# Editing a minibinder against a Marinicella dTTP/UTP pyrophosphatase

A tryptophan in a loop of the target, dTTP/UTP pyrophosphatase from Marinicella, lay against both the first helix and the C-terminal strand of a 63-residue minibinder. That strand ran between two target strands, while the binder's second helix covered the target's C-terminal region. All structures and binding effects here were computed, and none was measured.

Target sequence: MLASASPRRKQLLEQLGWQVQVQAVDIDETPYPNEPADQYCHRMSIEKAEAAQVQVSIKWPILTADTTVVHHDRILGKPQSVDEAFAVLNQLSGSSHQVYTAVTVVYLGKVHSLMNRSDVKFAKINEAQIHAYIATGEPMDKAGSYGIQGYAAMWIEHISGSYSGIMGLPLFETSQLLNKLDIISPLDVLKTL

Starting binder: GSYSPEHMRENDPIFEKFIAKYEAAGGSEEKRKEAIRELAEDLARWARRKGIKHPKVPINLIQ

The two are predicted to dock like this:
Amino acid sequence: MLASASPRRKQLLEQLGWQVQVQAVDIDETPYPNEPADQYCHRMSIEKAEAAQVQVSIKWPILTADTTVVHHDRILGKPQSVDEAFAVLNQLSGSSHQVYTAVTVVYLGKVHSLMNRSDVKFAKINEAQIHAYIATGEPMDKAGSYGIQGYAAMWIEHISGSYSGIMGLPLFETSQLLNKLDIISPLDVLKTL
Amino acid sequence: GSYSPEHMRENDPIFEKFIAKYEAAGGSEEKRKEAIRELAEDLARWARRKGIKHPKVPINLIQ
Repeated sequence: MLASASPRRKQLLEQLGWQVQVQAVDIDETPYPNEPADQYCHRMSIEKAEAAQVQVSIKWPILTADTTVVHHDRILGKPQSVDEAFAVLNQLSGSSHQVYTAVTVVYLGKVHSLMNRSDVKFAKINEAQIHAYIATGEPMDKAGSYGIQGYAAMWIEHISGSYSGIMGLPLFETSQLLNKLDIISPLDVLKTL
Repeated sequence: GSYSPEHMRENDPIFEKFIAKYEAAGGSEEKRKEAIRELAEDLARWARRKGIKHPKVPINLIQ
């Protein structure tokens, strides 16, 4: 499985002082017929958490996340071709889209989830710019055919929501879940030094 | 001093002690908060002893 957002999620957690143990699970990621994007995203995070509970040590918290990009009620996955990446970026040009990230935390038999919705507005992007961006390779492993931390940042006119949520892990919601489950943060330890 | 995998294993008894105390607290908010406070103090004490300025806390990330 090619997990496009997992390296960004690991980086975000490490920047906050977590010692990250990465695990893979295998679940059925097929959407239900007509499943709303936010419900799909939430269900994926829950099902990953359920699968992980049978294979990882319960000594440490389990964190799962799933990110879904939506434009005009259509889920935008990873592009399957250069032509698809071009079509998606042309569609997003001069338009707003939504990024949902569901987060689930499991610890000591308790499960809690939160969802972040972020809205992203792109400036108009001409065809030459789109071709140049695709040539970098950056769009090809990302939902919505772009990454917020790369070249496409030049075209993001406005964000309403969570920057880290758009990257793949909304750190505010994640921190709220960890606190709700009584999971001590690295910052809490630093405060006590 | 920097945090290392060996330091992670050294912390295992601290976390095991916390888990036992937290579970023994049942529904008592007072005892639960005491267990959390002790964990923070135990980790900080360990970090000071080892000269670690940026102690880390383990978490499982599922992909």

Each mutant was made from, and compared with, the reference: the best design so far.

## 1. Tyr3Phe, Ala47Lys and Asn60Gln

Binder Tyr3 rested on target Gln19, and binder Ala47 grazed target Leu193. Binder Asn60 hydrogen-bonded to the target backbone at Trp60, Pro61 and Leu63. Together, these edits were predicted to impair binding severely. The mutant had no reliable docked structure, and no single edit could be blamed.

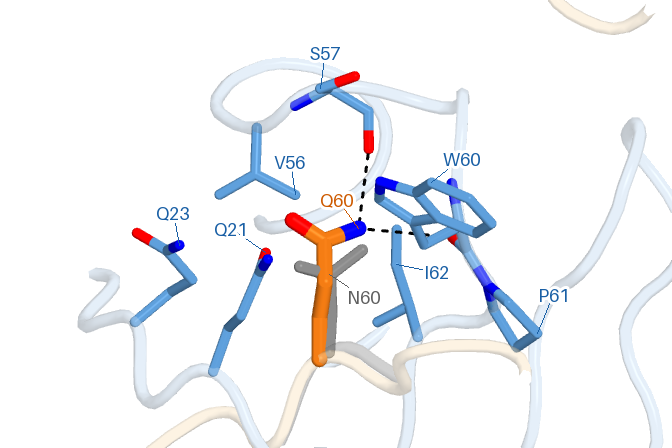
Asn60Gln near target Val56, Trp60 and Pro61, with the old side chain gray, the new one orange and target residues blue. These views use one predicted model apiece and draw its polar contacts as dashes; a bond that most other predictions lack is treated as absent in the text.

## 2. Glu16Gln

Binder Glu16, in the first helix, lightly touched target Lys59. Predicted affinity following the edit turned out far lower. Glutamine kept that touch, but binder Tyr22 lost target Asp182. Removing a negative charge near the lysine may have cost electrostatic attraction.

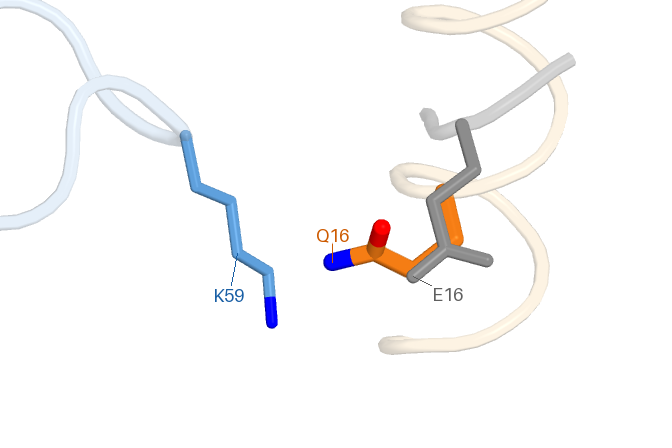
Glu16Gln beside target Lys59.

## 3. Lys56Thr, Ile59Met and Gln63Ser

Binder Lys56 lay against target Gly17 and Gln19. In the strand, Ile59 nestled among target Trp18, Val20, Pro61 and Leu63, and Gln63 hydrogen-bonded to target Ser6. We expected this mutant to bind more weakly than the reference. Threonine lost Gln19, serine lost Ser6, and methionine traded Val20 and Pro61 for target Leu13 and Leu178. Any of these could have contributed.

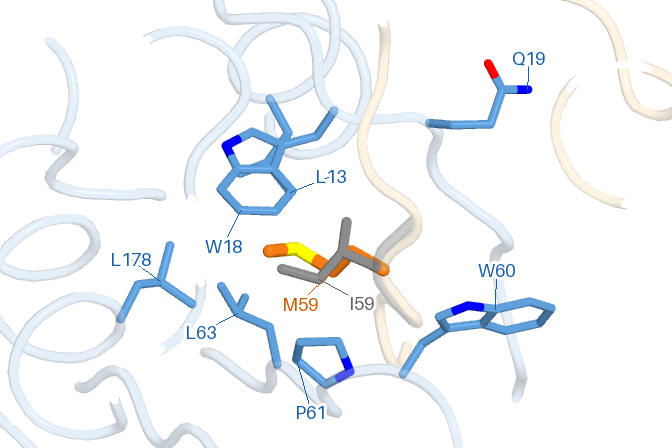
Ile59Met among target Leu13, Trp18, Leu63 and Leu178.

## 4. Met8Leu

Binder Met8, in the first helix, leaned on target Gln21. The edit had essentially no effect on predicted binding and was not kept. Leucine retained Gln21 and added target Trp60, suggesting that either hydrophobic side chain served.

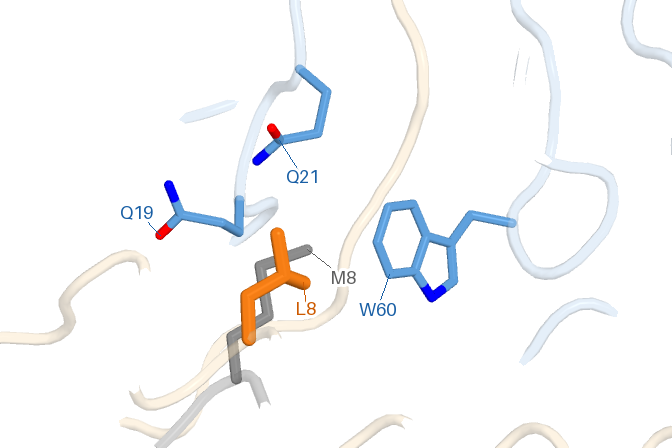
Met8Leu near target Gln19, Gln21 and Trp60.

## 5. Pro58Leu

Binder Pro58, early in the strand, sat against target Trp60. Computed affinity after the edit came out lower. Leucine added target Gln21, but binder Val57 lost its backbone bond to target Gly17, and binder Gln63 its bond to target Ser6. The larger side chain may have nudged the strand out of place.

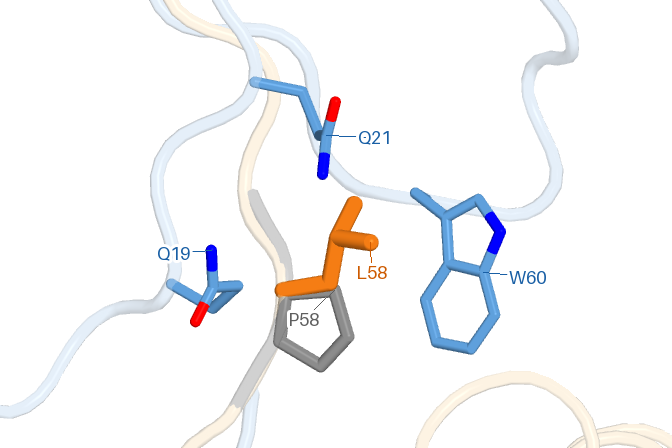
Pro58Leu near target Gln19, Gln21 and Trp60.

## 6. Ile59Gln

Binder Ile59 occupied the hydrophobic pocket lined by target Trp18, Val20, Pro61 and Leu63. For this mutant, we expected far weaker binding than the reference's. No dependable complex emerged, probably because burying a polar amide among nonpolar groups is costly.

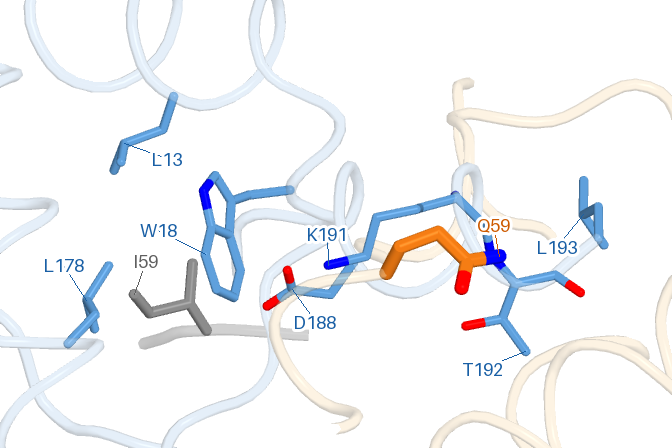
Ile59Gln, with the mutant laid onto the earlier design's pose, shown with target Leu13, Trp18 and Leu178.

## 7. Ile36Arg

Binder Ile36, in the second helix, touched target Asp182. The edit improved predicted binding, and this mutant became the reference. Arginine formed a salt bridge with Asp182 and also contacted target Ile184, while binder Arg32 and Tyr22 let go of the aspartate. A long, positive side chain plausibly suited an acid with a hydrophobic neighbor.

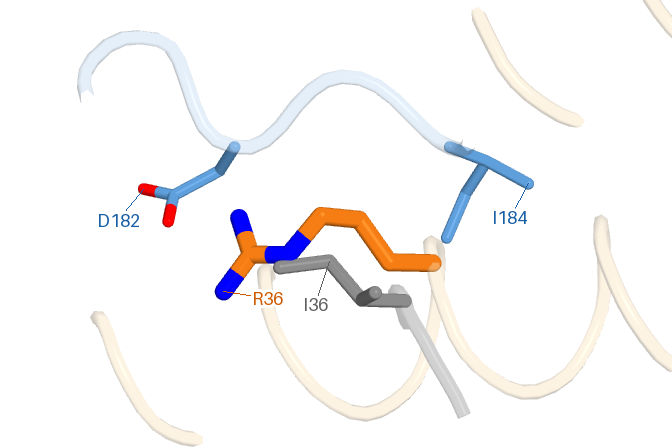
Ile36Arg beside target Asp182 and Ile184.

## 8. Asn11Ile

Binder Asn11, in the first helix, had no lasting contact with the target. Modelled affinity turned out higher, and the edit was carried forward. Isoleucine made no lasting contact either, although binder Tyr22 regained target Asp182 and binder Ile59 reached target Leu178. The effect may have been indirect, perhaps through a steadier helix.

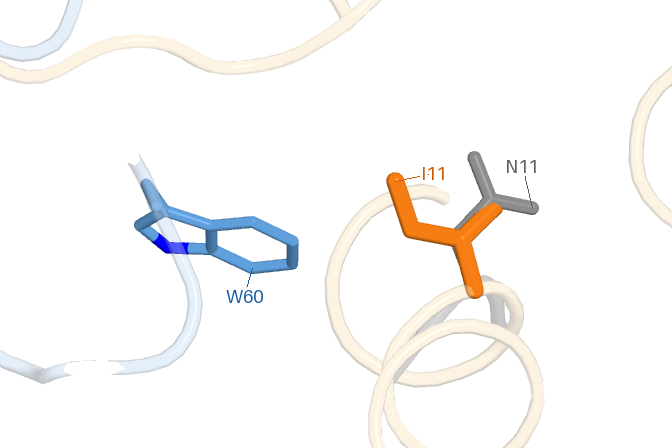
Asn11Ile with target Trp60.

## 9. Glu10Asp, Pro13Val and Glu29Ser

Binder Glu10 and Pro13, in the first helix, and Glu29, in the second, all lacked persistent target contacts. We expected binding on par with the reference, which stayed in place. The replacements also stayed clear of the target, which probably explained the tolerance.

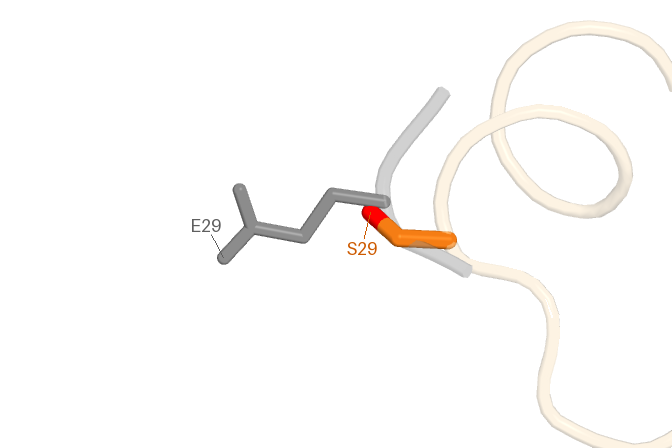
Glu29Ser, with no target residue close enough to be drawn.

## 10. Glu23Gly

Binder Glu23, in the first helix, only brushed target Leu108. The edit left predicted binding about the same and was set aside. Glycine lost that marginal contact, which apparently mattered little.

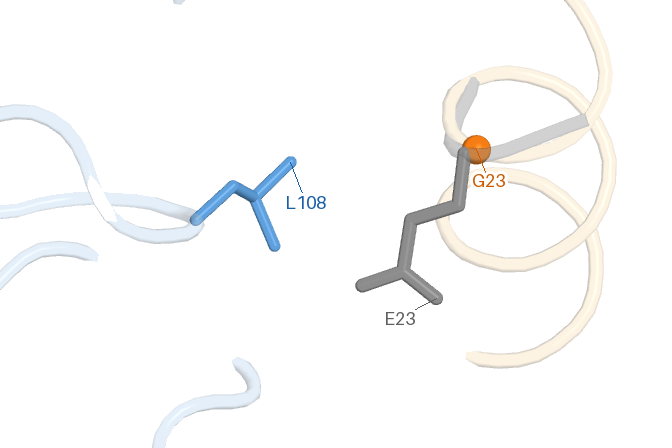
Glu23Gly near target Leu108.

## 11. Leu43Phe

Binder Leu43, in the second helix, rested on target Val189. Predicted affinity following the edit was lower. Phenylalanine still met Val189, but binder Pro55 lost target Leu190. The ring may have been too bulky for this hydrophobic patch.

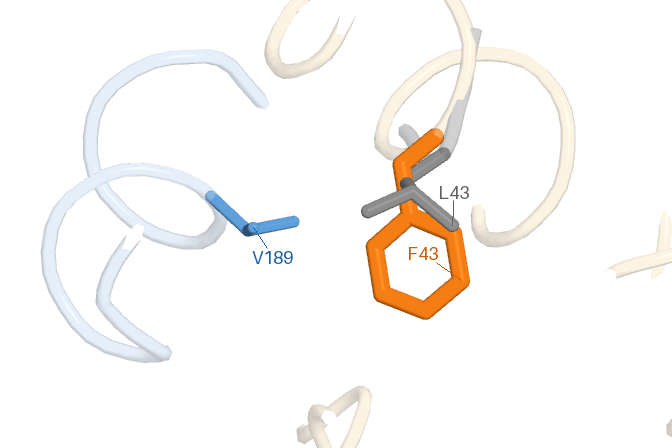
Leu43Phe against target Val189.

## 12. Glu41Asp

Binder Glu41, in the second helix, skimmed target Thr192. This mutant was expected to bind about as well as the reference and did not replace it. Aspartate preserved both the charge and the faint contact, so length seemed unimportant.

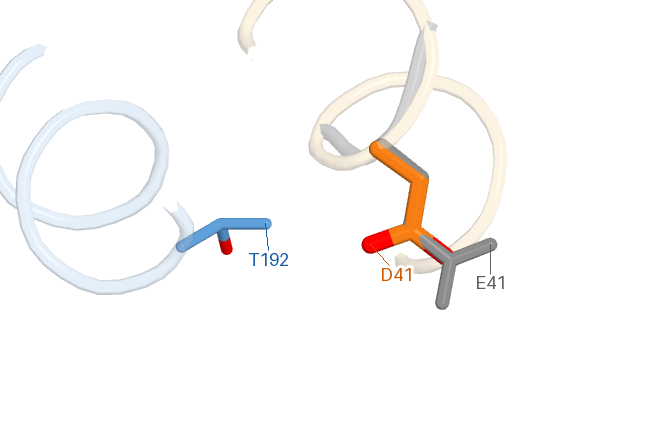
Glu41Asp near target Thr192.

## 13. Tyr22Met, Pro58Val and Asn60Val

Binder Tyr22 touched target Leu108 and hydrogen-bonded to target Lys110 and Asp182. Binder Pro58 lay against target Trp60, whose backbone bonded to the side chain of binder Asn60. Introduced together, the edits greatly impaired predicted binding.

Binder Val58 added target Gln19 and Gln21, but Met22 and Val60 could not make their predecessors' side-chain hydrogen bonds. Binder Glu16 also lost a salt bridge with target Lys59. These polar losses offered a likely explanation, though no edit was isolated.

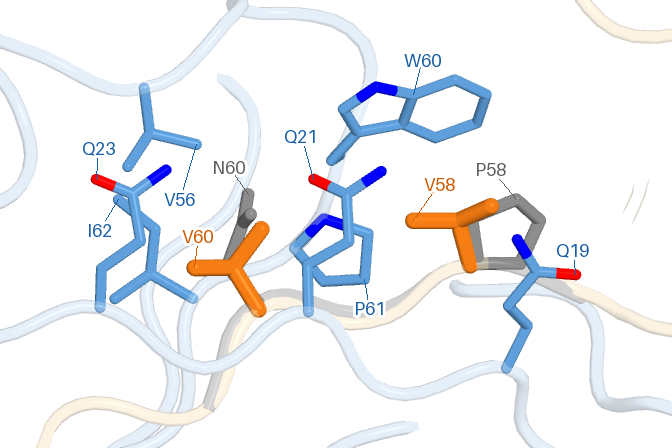
Asn60Val and Pro58Val near target Gln21, Gln23, Val56 and Trp60.

## 14. Ala44Met

Binder Ala44, in the second helix, faced target Thr192 and Leu193. Computed affinity was about unchanged, so the reference stood. Methionine met target Val189 and Leu193, while binder Pro55 lost both, along with target Leu190. One set of hydrophobic contacts seemed to replace another.

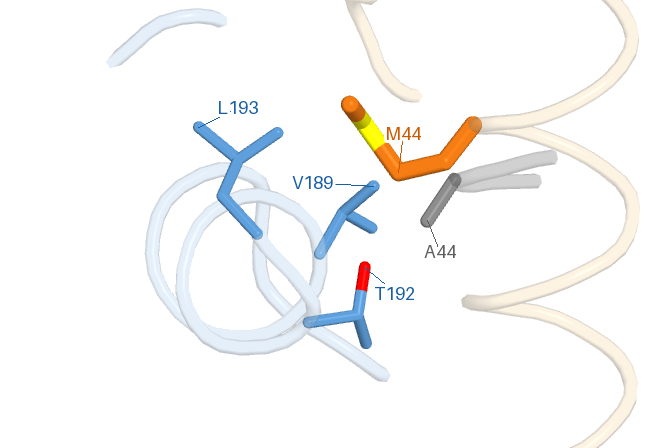
Ala44Met near target Val189, Thr192 and Leu193.

## 15. Phe15Tyr, Pro58Ser and Asn60Gln

Binder Phe15 and Pro58 both touched target Trp60, and binder Asn60 hydrogen-bonded to its backbone. We expected this mutant to bind more strongly than the reference, and all three edits were kept.

Tyrosine added target Lys59, serine stayed against Trp60, and glutamine bonded to the target backbone at both Ser57 and Trp60. The longer amide may have fitted this loop better, but the credit could not be divided. Asn60Gln had also appeared in the first mutant, so its value likely depended on the accompanying edits.

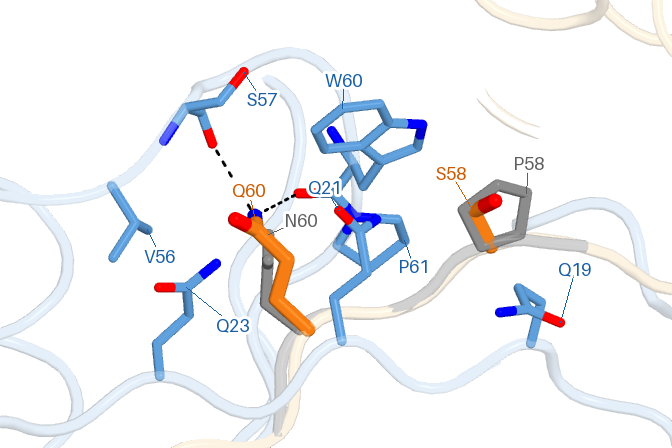
Asn60Gln and Pro58Ser near target Val56, Ser57 and Trp60.

## The resulting design

The best design carried Asn11Ile, Phe15Tyr, Ile36Arg, Pro58Ser and Asn60Gln. It was predicted to bind far better than the start, with a confidently modelled interface.

Final binder: GSYSPEHMREIDPIYEKFIAKYEAAGGSEEKRKEARRELAEDLARWARRKGIKHPKVSIQLIQ

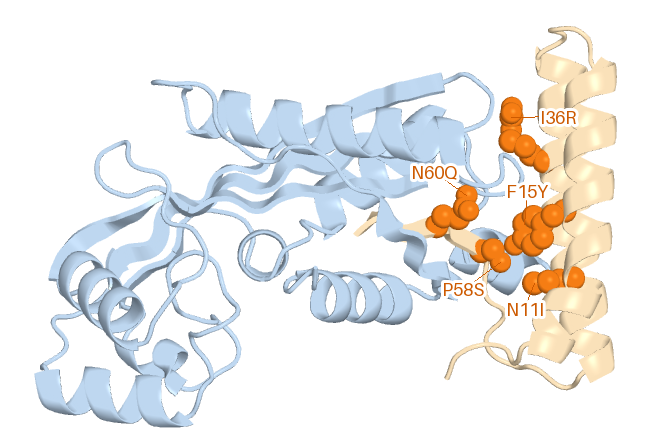
The final complex, with the target pale blue, the binder pale orange and side chains that differ from the start as orange spheres.

## What the target wanted

The predictions favored a binder strand, residues 57 to 63, paired with the target backbone along Gly17 to Gln23 on one side and Pro61 and Leu63 on the other. Hydrophobic Val57, Ile59, Leu61 and Ile62 filled out this strand, and glutamine in place of Ile59 was strongly disfavored. The better designs had proline or serine at binder position 58, rather than leucine, and an amide at 60 able to bond to the target loop.

On the binder's first helix, the predictions favored keeping Glu16 acidic beside target Lys59, and isoleucine over asparagine at 11. Position 15 stayed aromatic against target Trp60 throughout. On the second helix, they favored arginine at 36 beside target Asp182, although its salt bridge was absent from the final model, and leucine over phenylalanine at 43 against target Val189. Binder positions 8, 10, 13, 23, 29, 41 and 44 tolerated the edits tried. The changes to avoid were a polar group in the strand's pocket, added bulk at 43 or 58, and loss of the charge at 16.